User: The target is UCP032676 C2H2 type zinc-finger domain-containing protein, from Candidatus Bathyarchaeota archaeon, and the binder is an antibody Fv, each chain numbered sequentially.
Target sequence: MAKKHVVPDFVFRCPICDLRFRKSRAVAQHLFMKRDREHIEWLKKNSIDYNEKNEAKKREAILKIKNVVEGSSLFRV
Starting heavy and light chains: VH: EVKLLESGPGLVQPSQTLSLTCTVSGFSLTSYSVSWVRQPPGKGLEWIAAIYADGSANYNSALKSRLSINRDTSKSQVFLKMNSLQTEDTAIYFCTRSIRALGKQYWGPGTMVTVSS VL: DIQMTQSPPSLSASLGDKVTITCQASQDIDKLLAWYQQKPGKAPRQLIRYASTLELGTPSRFSGSGSGRDFSFSISNVASEDIASYYCLQLRGLTTFGAGTKLEIK

Folding the sequences together gives this model.
């Protein structure tokens, strides 16, 4: 019984709006895609170009955010 | 401009149910959490409950059995219910929004609730 | 839950004094701590975010320091308008407040 019912818990939280996520990439995508004033303010403070149109550069930006999320307790539940 | 405004009954009797409403503007309830905090006269601040952007909730464990928090996102309203009121529940009730990553906090002006026979 | 132990519960100071209030967290909260001022009959006002960053409009005689578990808040050159209760609160987990410190001037 024990090992068959492991459901991943929410581990991560957006520190701007408190949405919870199971994976760091999901938080990173959320932070990159939200366009309200406070999420944009955070992106600017972290030097993320949120108007970038090149798909490879968008993936690089999301990866940069993912690394920030994984390295900081600010994003943990 | 972010605003939060509490409304409630003012005076209620013991054993009744408290119903409080927080009306918000300047942000969407589907994007941000809202919390309730209370303060009995002459005493400190006590966090009560929160409702998160996904609609899930957390409660102060000492009060959890008497509390429910809900929302109507289309009306930008958050509702707190507290059953089985006692005189010790007399307090000013505030609704708040906190933005951890930016160090910003928003408070309503609070609404006084007196529980008295 | 993260407990915040705030001391002292009350302070009496003369005008011009320096006073210090401390908070200790039951676990590491980084710098996710704020200091609030509450004057009688008013809603709380945030003075300091991130343990040490003054909010806009906070007089420079207010200061905060610390990280991890141990935090301090100081008022230098205490003035009559500083009569209030002061609270720390942590934002690492579910918000919890210190018990408060009542400052009186005499």
């Amino acid at each position: 019984m024990a090992k068959k019912h492991v459901v991943p818990d929410f581990v991560f939280r957006c520190p701007i709006c408190d949405l919870r996520f199971r994976k760091s990439r999901a938080v990173a995508q959320h932070l990159f895609m939200k366009r309200d004033r406070e999420h944009i303010e955070w992106l600017k403070k972290n030097s993320i170009d949120y108007n970038e149109k090149n798909e490879a550069k968008k993936r690089e930006a999301i990866l940069k955010i993912k690394n920030v999320v994984e390295g900081s307790s600010l994003f943990r539940v | 401009e972010v605003k939060l405004l509490e409304s409630g009954p003012g005076l209620v009797q013991p054993s009744q149910t408290l119903s409080l409403t927080c009306t918000v503007s300047g942000f969407s309830l589907t994007s941000y959490s809202v919390s309730w905090v209370r303060q009995p006269p002459g005493k400190g601040l006590e966090w009560i409950a929160a409702i998160y952007a996904d609609g899930s909730a957390n409660y102060n464990s000492a009060l959890k059995s008497r509390l429910s928090i809900n929302r109507d996102t289309s009306k930008s309203q958050v509702f707190l219910k507290m059953n089985s009121l006692q005189t010790e529940d007399t307090a000013i009730y505030f609704c708040t929004r906190s933005i951890r990553a930016l160090g910003k906090q928003y408070w309503g002006p609070g609404t006084m609730v007196t529980v008295s026979s | 839950d993260i407990q915040m132990t705030q001391s002292p519960p009350s302070l009496s100071a003369s005008l011009g004094d320096k006073v210090t209030i401390t908070c200790q967290a039951s676990q590491d909260i980084d710098k996710l701590l704020a200091w609030y001022q509450q004057k009688p009959g008013k809603a709380p006002r945030q003075l300091i975010r991130y343990a040490s960053t003054l909010e806009l409009g906070t007089p420079s005689r207010f200061s905060g320091s610390g990280s991890g578990r141990d935090f301090s808040f100081s008022i230098s050159n205490v003035a009559s308008e500083d009569i209030a209760s002061y609270y720390c609160l942590q934002l690492r987990g579910l918000t919890t407040f210190g018990a408060g410190t009542k400052l009186e001037i005499k």
Contacts and outcomes alike come from a structure prediction model's reading of the interface; none was measured in a lab. The first variant joins three heavy-chain changes, Y32L/L102I/Y106R. What did the old residues touch, and how does it fare?

Model: Heavy Y32, in CDR-H1, packs against target I16, C17 and D36 and hydrogen-bonds to D36 and E38. In CDR-H3, L102 packs against E38 and E41, while Y106 only grazes E38. With all three changed, predicted binding is reduced, so the starting design remains the working design. The model doesn't settle on a placement for the new side chains. One likely factor is that leucine at 32 cannot make tyrosine's side-chain hydrogen bonds, but the three changes came together and none can be blamed alone.

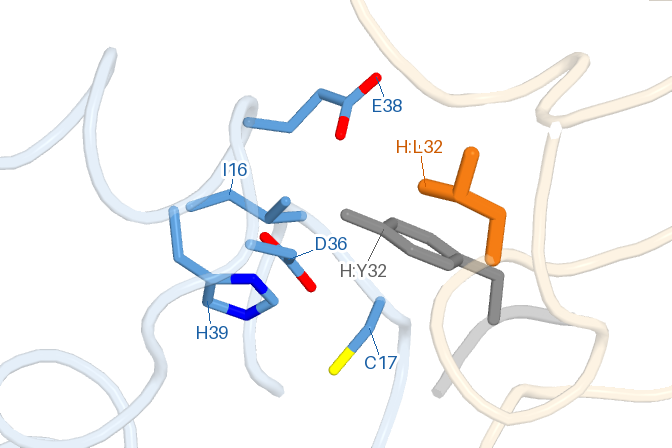
Heavy Y32L laid onto the earlier design's pose, with the old side chain gray, the new one orange and target residues I16, C17, D36, E38 and H39 blue. Only one of the repeated predictions is pictured each time, with dashes for its possible hydrogen bonds; only those that persist from model to model count as bonds in the text.

User: Next, heavy L102Y/K104L together with light L32I.

Model: Heavy L102 packs against E38 and E41, and K104, also in CDR-H3, forms a salt bridge with E41. Light L32, in CDR-L1, packs against L74. The outcome is a large gain: predicted binding is greatly improved, and all three changes are carried forward. Y102 now packs against I16, E38 and E41 and hydrogen-bonds to the backbone of E38 and W42. L104 has no lasting contact, so the salt bridge is gone, and I32 still packs against L74. Tyrosine's ring and polar hydroxyl probably help, since leucine offers only greasy contact, though the bundle doesn't isolate its share.

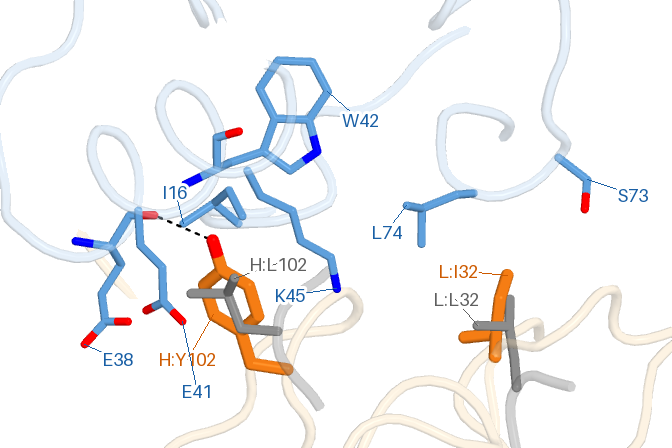
Heavy L102Y and light L32I, with target residues I16, E38, E41, W42, K45, S73 and L74.

User: What about light D30Q?

Model: D30, in CDR-L1, hydrogen-bonds to S72 and S73, and to the backbone of S73 as well. Predicted binding is greatly reduced by this single change, and D30 stays. Q30 keeps only a hydrogen bond to the S73 side chain. Heavy R100 also loses its hydrogen bonds to the backbone of S73 and L74. Glutamine is polar but longer and uncharged, so it probably cannot replace the compact, negative aspartate in this serine-lined stretch.

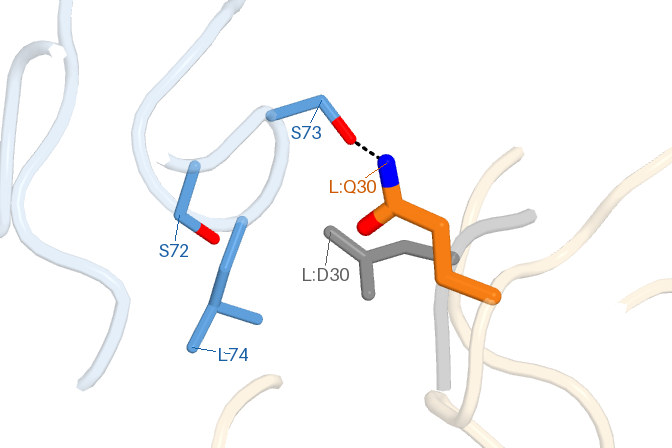
Light D30Q, with target residues S72, S73 and L74.

User: Then heavy S98T, in CDR-H3?

Model: S98 makes only slight contact with D18. Even so, predicted binding is improved, and T98 joins the working design. The threonine touches D18 just as lightly as the serine did. The one other difference is that light R49 now lies near K45, a like charge that would not be expected to help. The contacts therefore don't explain this gain.

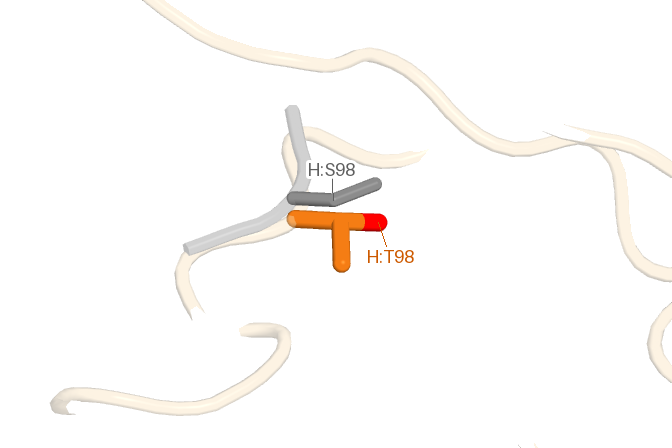
Heavy S98T, with no target residue close enough to be drawn.

User: The next variant joins heavy R100Y/Y102G and light R92N.

Model: Three busy residues change here. Heavy R100 packs against R13, P15 and L74, despite sharing R13's positive charge. Its backbone hydrogen-bonds with that of P15, and its side chain does so with the backbone of S73, L74 and R76. Heavy Y102 packs against E38 and E41 and hydrogen-bonds to the backbone of E38 and W42. Light R92, in CDR-L3, packs against and hydrogen-bonds to S73, and also hydrogen-bonds to the backbone of V77.

Predicted binding is greatly reduced, and the working design stands. No reliable placement emerges for the new residues. Glycine has no side chain to replace tyrosine's contacts, which probably contributes, but this variant cannot divide the loss among the three.

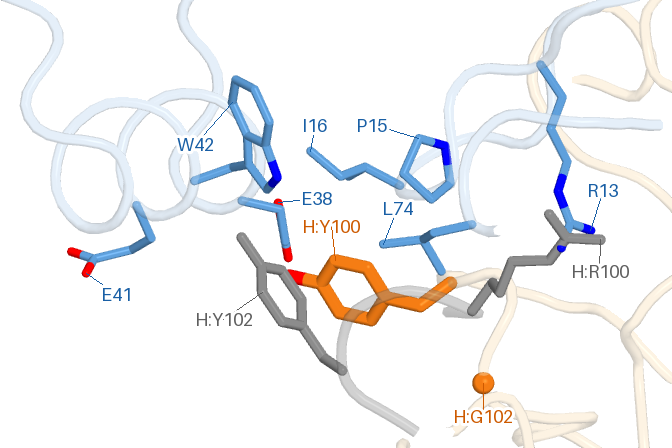
Heavy R100Y and Y102G, with target residues R13, P15, I16, E38, E41, W42 and L74.

User: How does heavy S31T do?

Model: S31, in CDR-H1, just brushes C17. Predicted binding is unchanged, near enough, so the serine is kept. T31 packs against D36, and neighbouring Y32 now packs there too, while trading its hydrogen bond to the E38 side chain for one to the E38 backbone. Heavy Y102 also reaches I16. Threonine is only slightly larger than serine and still polar, which fits so mild an effect.

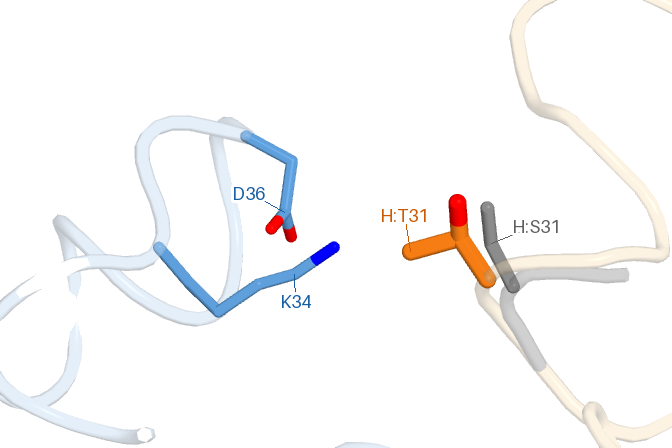
Heavy S31T, with target residues K34 and D36.

User: And light R49M?

Model: R49 is a framework residue that forms a salt bridge with E41 but also sits near K45, another positive charge. Here too predicted binding is about the same, and the arginine remains. M49 has only a faint contact with K45. Uncharged methionine gives up the attraction to E41 and the repulsion from K45 together, and the two may roughly cancel.

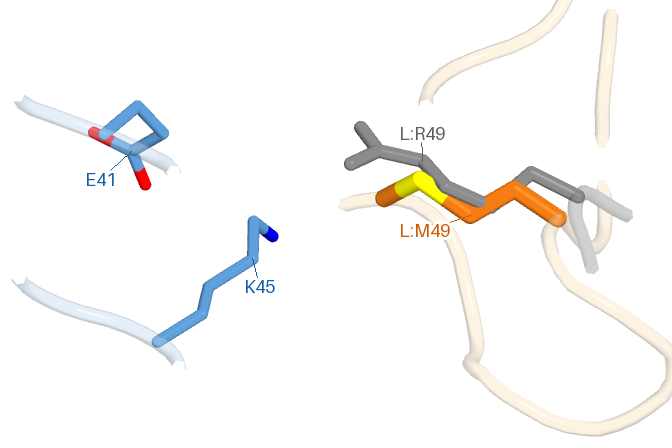
Light R49M, with target residues E41 and K45.

User: Now a small step in size, heavy A101V.

Model: A101, in CDR-H3, packs against P15 and pairs with it through a backbone-to-backbone hydrogen bond. For so modest a change the effect is large: predicted binding is greatly reduced, and A101 is retained. V101 keeps both contacts with P15. The losses are around it: Y32 no longer packs against I16, R97 no longer packs against E38, and R100 loses its hydrogen bond to the S73 backbone. Valine's extra bulk may be crowding the loop.

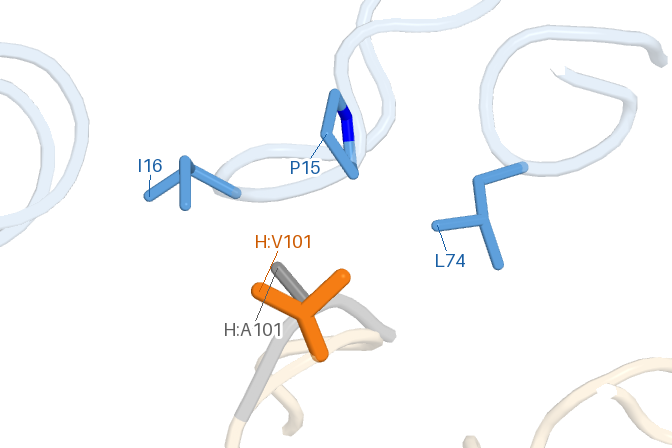
Heavy A101V, with target residues P15, I16 and L74.

User: Heavy I99L keeps the residue greasy. Does that matter?

Model: I99, in CDR-H3, packs against I16 and E38. Changing it to leucine leaves predicted binding greatly reduced, so isoleucine stays. L99 packs against the same two residues, Y102 gains contact with I16, and R97 stops packing against E38. Those shifts look too small to account for the result. Leucine is the same size but branches differently, so shape may matter here, though that is only a guess.

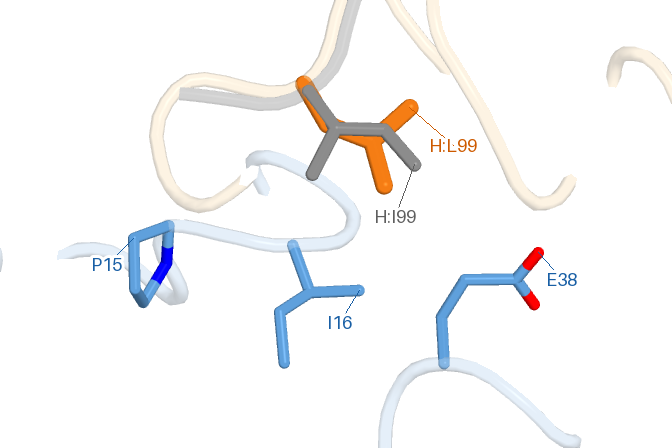
Heavy I99L, with target residues P15, I16 and E38.

User: Heavy R100 sits near R13, a like charge. What happens with R100L?

Model: Besides that proximity, R100 packs against R13, P15 and L74, hydrogen-bonds through its backbone to P15's, and reaches the backbone of S73, L74 and R76 with its side chain. Removing the charge doesn't help: predicted binding is greatly reduced, and R100 stays. L100 packs against R13 and D18 instead, and all of the arginine's hydrogen bonds disappear. Light D30 also loses its bonds to S72 and to the S73 backbone. Leucine's nonpolar side chain cannot hydrogen-bond, which probably outweighs any relief from repulsion.

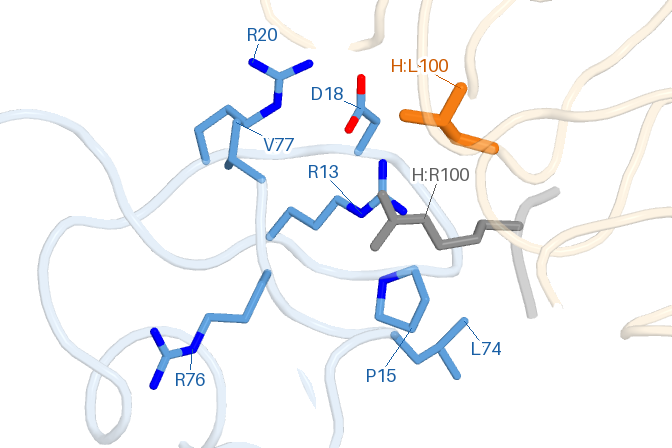
Heavy R100L, with target residues R13, P15, D18, R20, L74, R76 and V77.

User: Next, three neighbours in CDR-H3 change at once: heavy R97K/I99E/R100E.

Model: R97 forms a salt bridge with E38 and packs against it, with R37 nearby as a like charge. I99 packs against I16 and E38, and R100 holds the network just described. Predicted binding is greatly reduced, and none of the changes is kept. The model gives no dependable position for the new side chains. Glutamate at 99 would place a negative charge where isoleucine had packed against negative E38, a plausible problem, but the variant doesn't separate it from the other two.

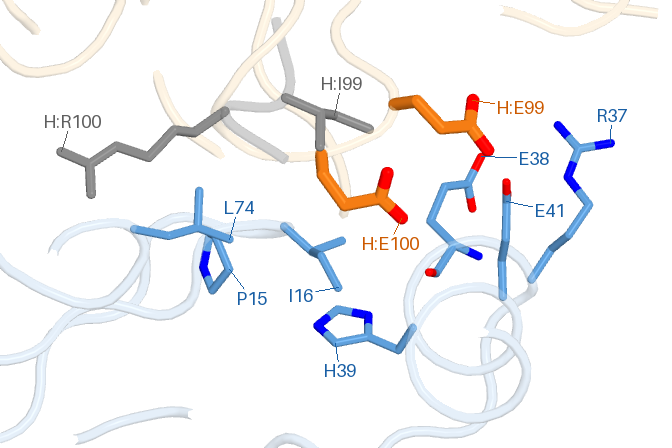
Heavy I99E and R100E laid onto the earlier design's pose, with target residues P15, I16, R37, E38, H39, E41 and L74.

User: On the light chain, would R92W work?

Model: R92, in CDR-L3, packs against S73, hydrogen-bonds to it and hydrogen-bonds to the backbone of V77. With tryptophan there, predicted binding is greatly reduced, and R92 is kept. W92 still packs against S73 but makes neither hydrogen bond, and light D30 loses its bond to S72. A large aromatic ring seems a poor substitute for a charged, flexible side chain beside this polar stretch.

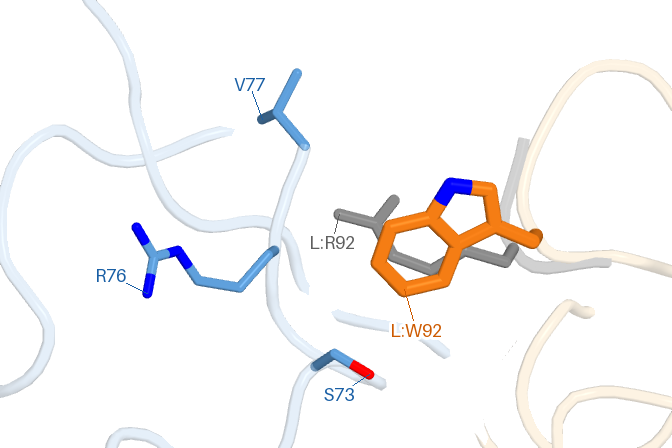
Light R92W, with target residues S73, R76 and V77.

User: Another heavy-chain trio: Y32N/Y102I/Y106R.

Model: Y32 now packs against I16 and E38 and hydrogen-bonds to D36 and E38. Y102 packs against E38 and E41 and hydrogen-bonds to the backbone of E38 and W42. Y106 has a marginal contact with R37. Predicted binding is greatly reduced, leaving the working design as it was. Again the new residues have no trustworthy placement. The variant removes three aromatic rings at once, which likely costs packing, but the share of each is unknown.

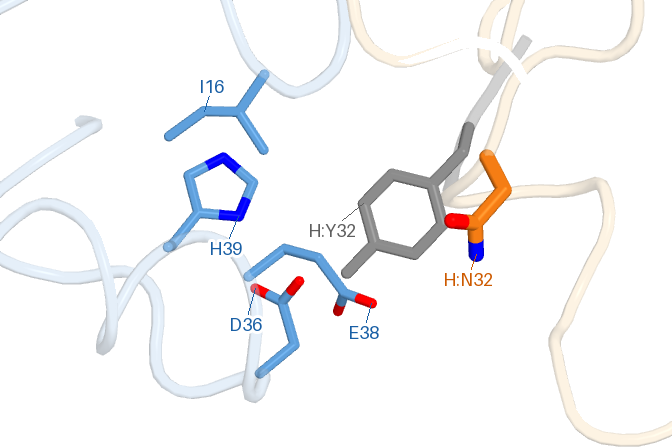
Heavy Y32N laid onto the earlier design's pose, with target residues I16, D36, E38 and H39.

User: Heavy Y52A removes another ring, this time in CDR-H2.

Model: Y52 packs against D18 and does little else. Predicted binding is unchanged, or very nearly so, and the tyrosine stays. A52 has no lasting contact with the target. Nearby, S33 loses its hydrogen bond to D18 and R100 its bond to the S73 backbone, while Y32 gains packing against D36 and D54 packs against L19. Alanine is too small to replace the ring, so Y52's contact probably contributes little.

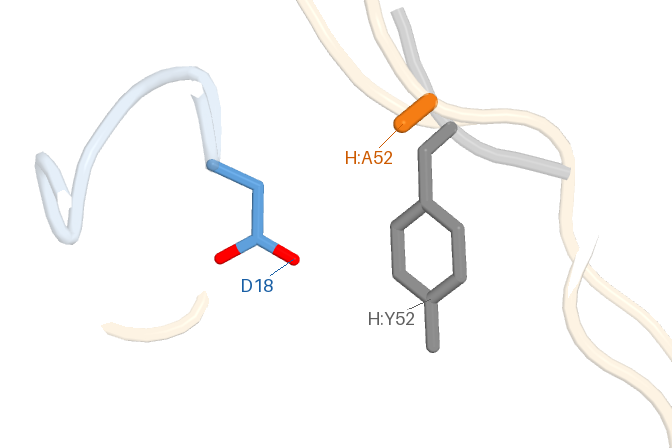
Heavy Y52A, with target residue D18.

User: Light R92N appeared earlier in a trio. What does it do alone?

Model: The arginine's contacts are as before: packing and a hydrogen bond at S73, plus a hydrogen bond to the V77 backbone. On its own, R92N leaves predicted binding reduced, though not by the large margin seen for the trio, and R92 remains. N92 makes no lasting contact. Light D30 loses its bonds to S72 and the S73 backbone, and heavy R100 loses its bond to the R76 backbone. Asparagine is polar but much shorter, so it probably falls short of the target.

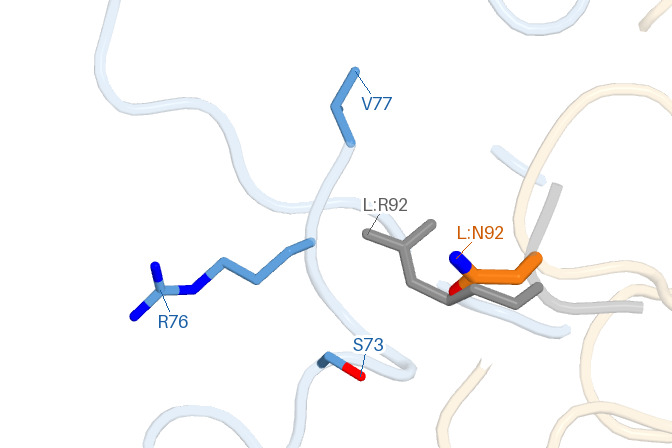
Light R92N, with target residues S73, R76 and V77.

User: Back to CDR-H1, with heavy S33L.

Model: S33 hydrogen-bonds to D18. The change to leucine leaves predicted binding greatly reduced, so it is not adopted. L33 packs against D18 without a hydrogen bond, R97 stops packing against E38, and light Y50 loses its contact with L74. A greasy side chain is a poor match for a negative aspartate.

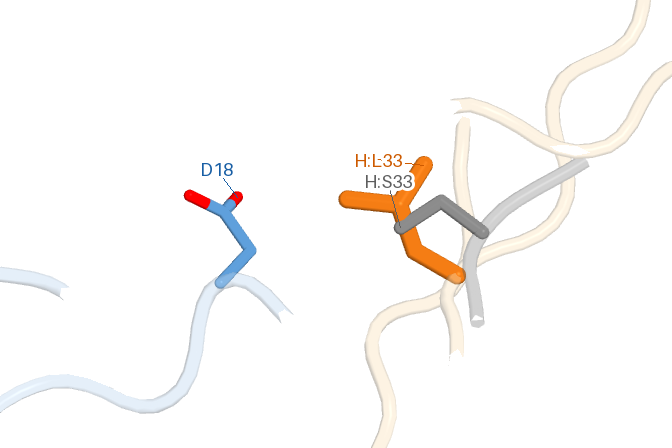
Heavy S33L, with target residue D18.

User: And S33R at the same position?

Model: The starting point is the same serine hydrogen bond to D18. This time predicted binding is improved, and R33 enters the working design. It forms a salt bridge with D18, though it also sits near R13, a like charge. Y32 now packs against C17 and Y102 against I16. The opposite charge facing D18 probably outweighs the repulsion from R13.

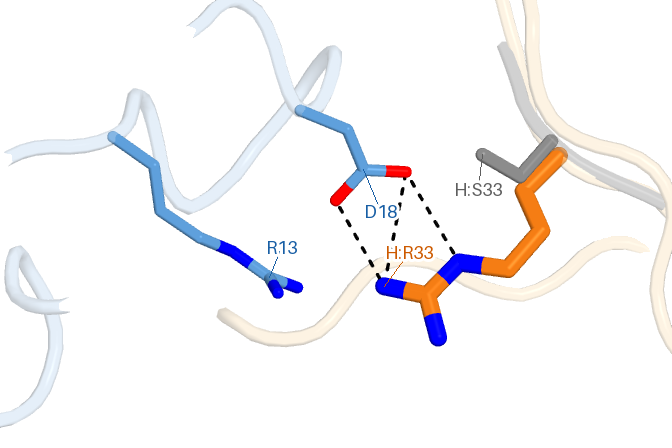
Heavy S33R, with target residues R13 and D18.

User: With E38 and E41 so close, how does heavy Y102K fare?

Model: Y102 packs against I16, E38 and E41 and hydrogen-bonds to the backbone of E38 and W42. Predicted binding is greatly reduced with lysine, and Y102 stays. K102 has no lasting contact, and the whole binder is placed differently on the target. Lysine's charge might seem suited to the two glutamates, but it lacks the aromatic ring, which probably matters more here.

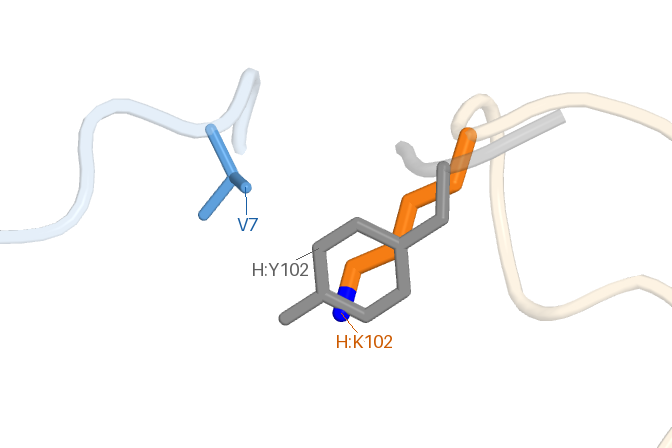
Heavy Y102K, with the old binder laid onto the new pose and target residue V7.

User: Which design stands at the end?

Model: The best design carries heavy S33R/S98T/L102Y/K104L and light L32I, and its predicted binding is greatly improved over the start.
Final heavy and light chains: VH: EVKLLESGPGLVQPSQTLSLTCTVSGFSLTSYRVSWVRQPPGKGLEWIAAIYADGSANYNSALKSRLSINRDTSKSQVFLKMNSLQTEDTAIYFCTRTIRAYGLQYWGPGTMVTVSS VL: DIQMTQSPPSLSASLGDKVTITCQASQDIDKILAWYQQKPGKAPRQLIRYASTLELGTPSRFSGSGSGRDFSFSISNVASEDIASYYCLQLRGLTTFGAGTKLEIK

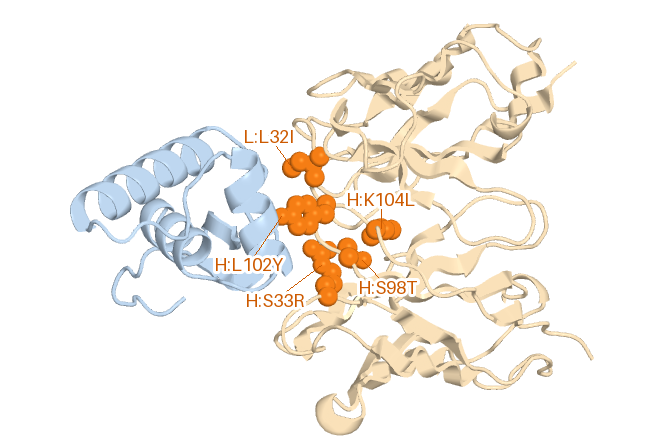
The whole final complex, with the target pale blue, the binder pale orange and the side chains that differ from the start shown as orange spheres.

User: So what does this target want from a binder?

Model: The predictions favor a heavy chain that does most of the work through CDR-H3. Position 100 wants arginine, whose side chain reaches the backbone of S73, L74 and R76; leucine alone loses that. Position 102 favors tyrosine, for packing against I16, E38 and E41 and bonding to the E38 and W42 backbone. Lysine fails there, although tyrosine's own gain came in a bundle. Position 99 prefers isoleucine even to leucine, and 101 prefers small alanine to valine.

In CDR-H1, position 33 wants a positive side chain facing D18; serine is acceptable and leucine poor. Heavy Y32 and R97 look well matched to the D36 and E38 region, but they were changed only alongside other residues, so their individual worth is untested.

On the light chain, D30 and R92 suit the polar stretch around S72 and S73, and a greasy residue at 32 meets L74. Heavy 31 and 52 and light 49 tolerate the single changes tried. Threonine at heavy 98 is favored for no visible reason.

What to avoid is greasy side chains opposite D18, extra bulk at 101, and any swap at heavy 100 or light 92 that gives up the arginine's hydrogen bonds. Whether any of these designs really binds remains unknown.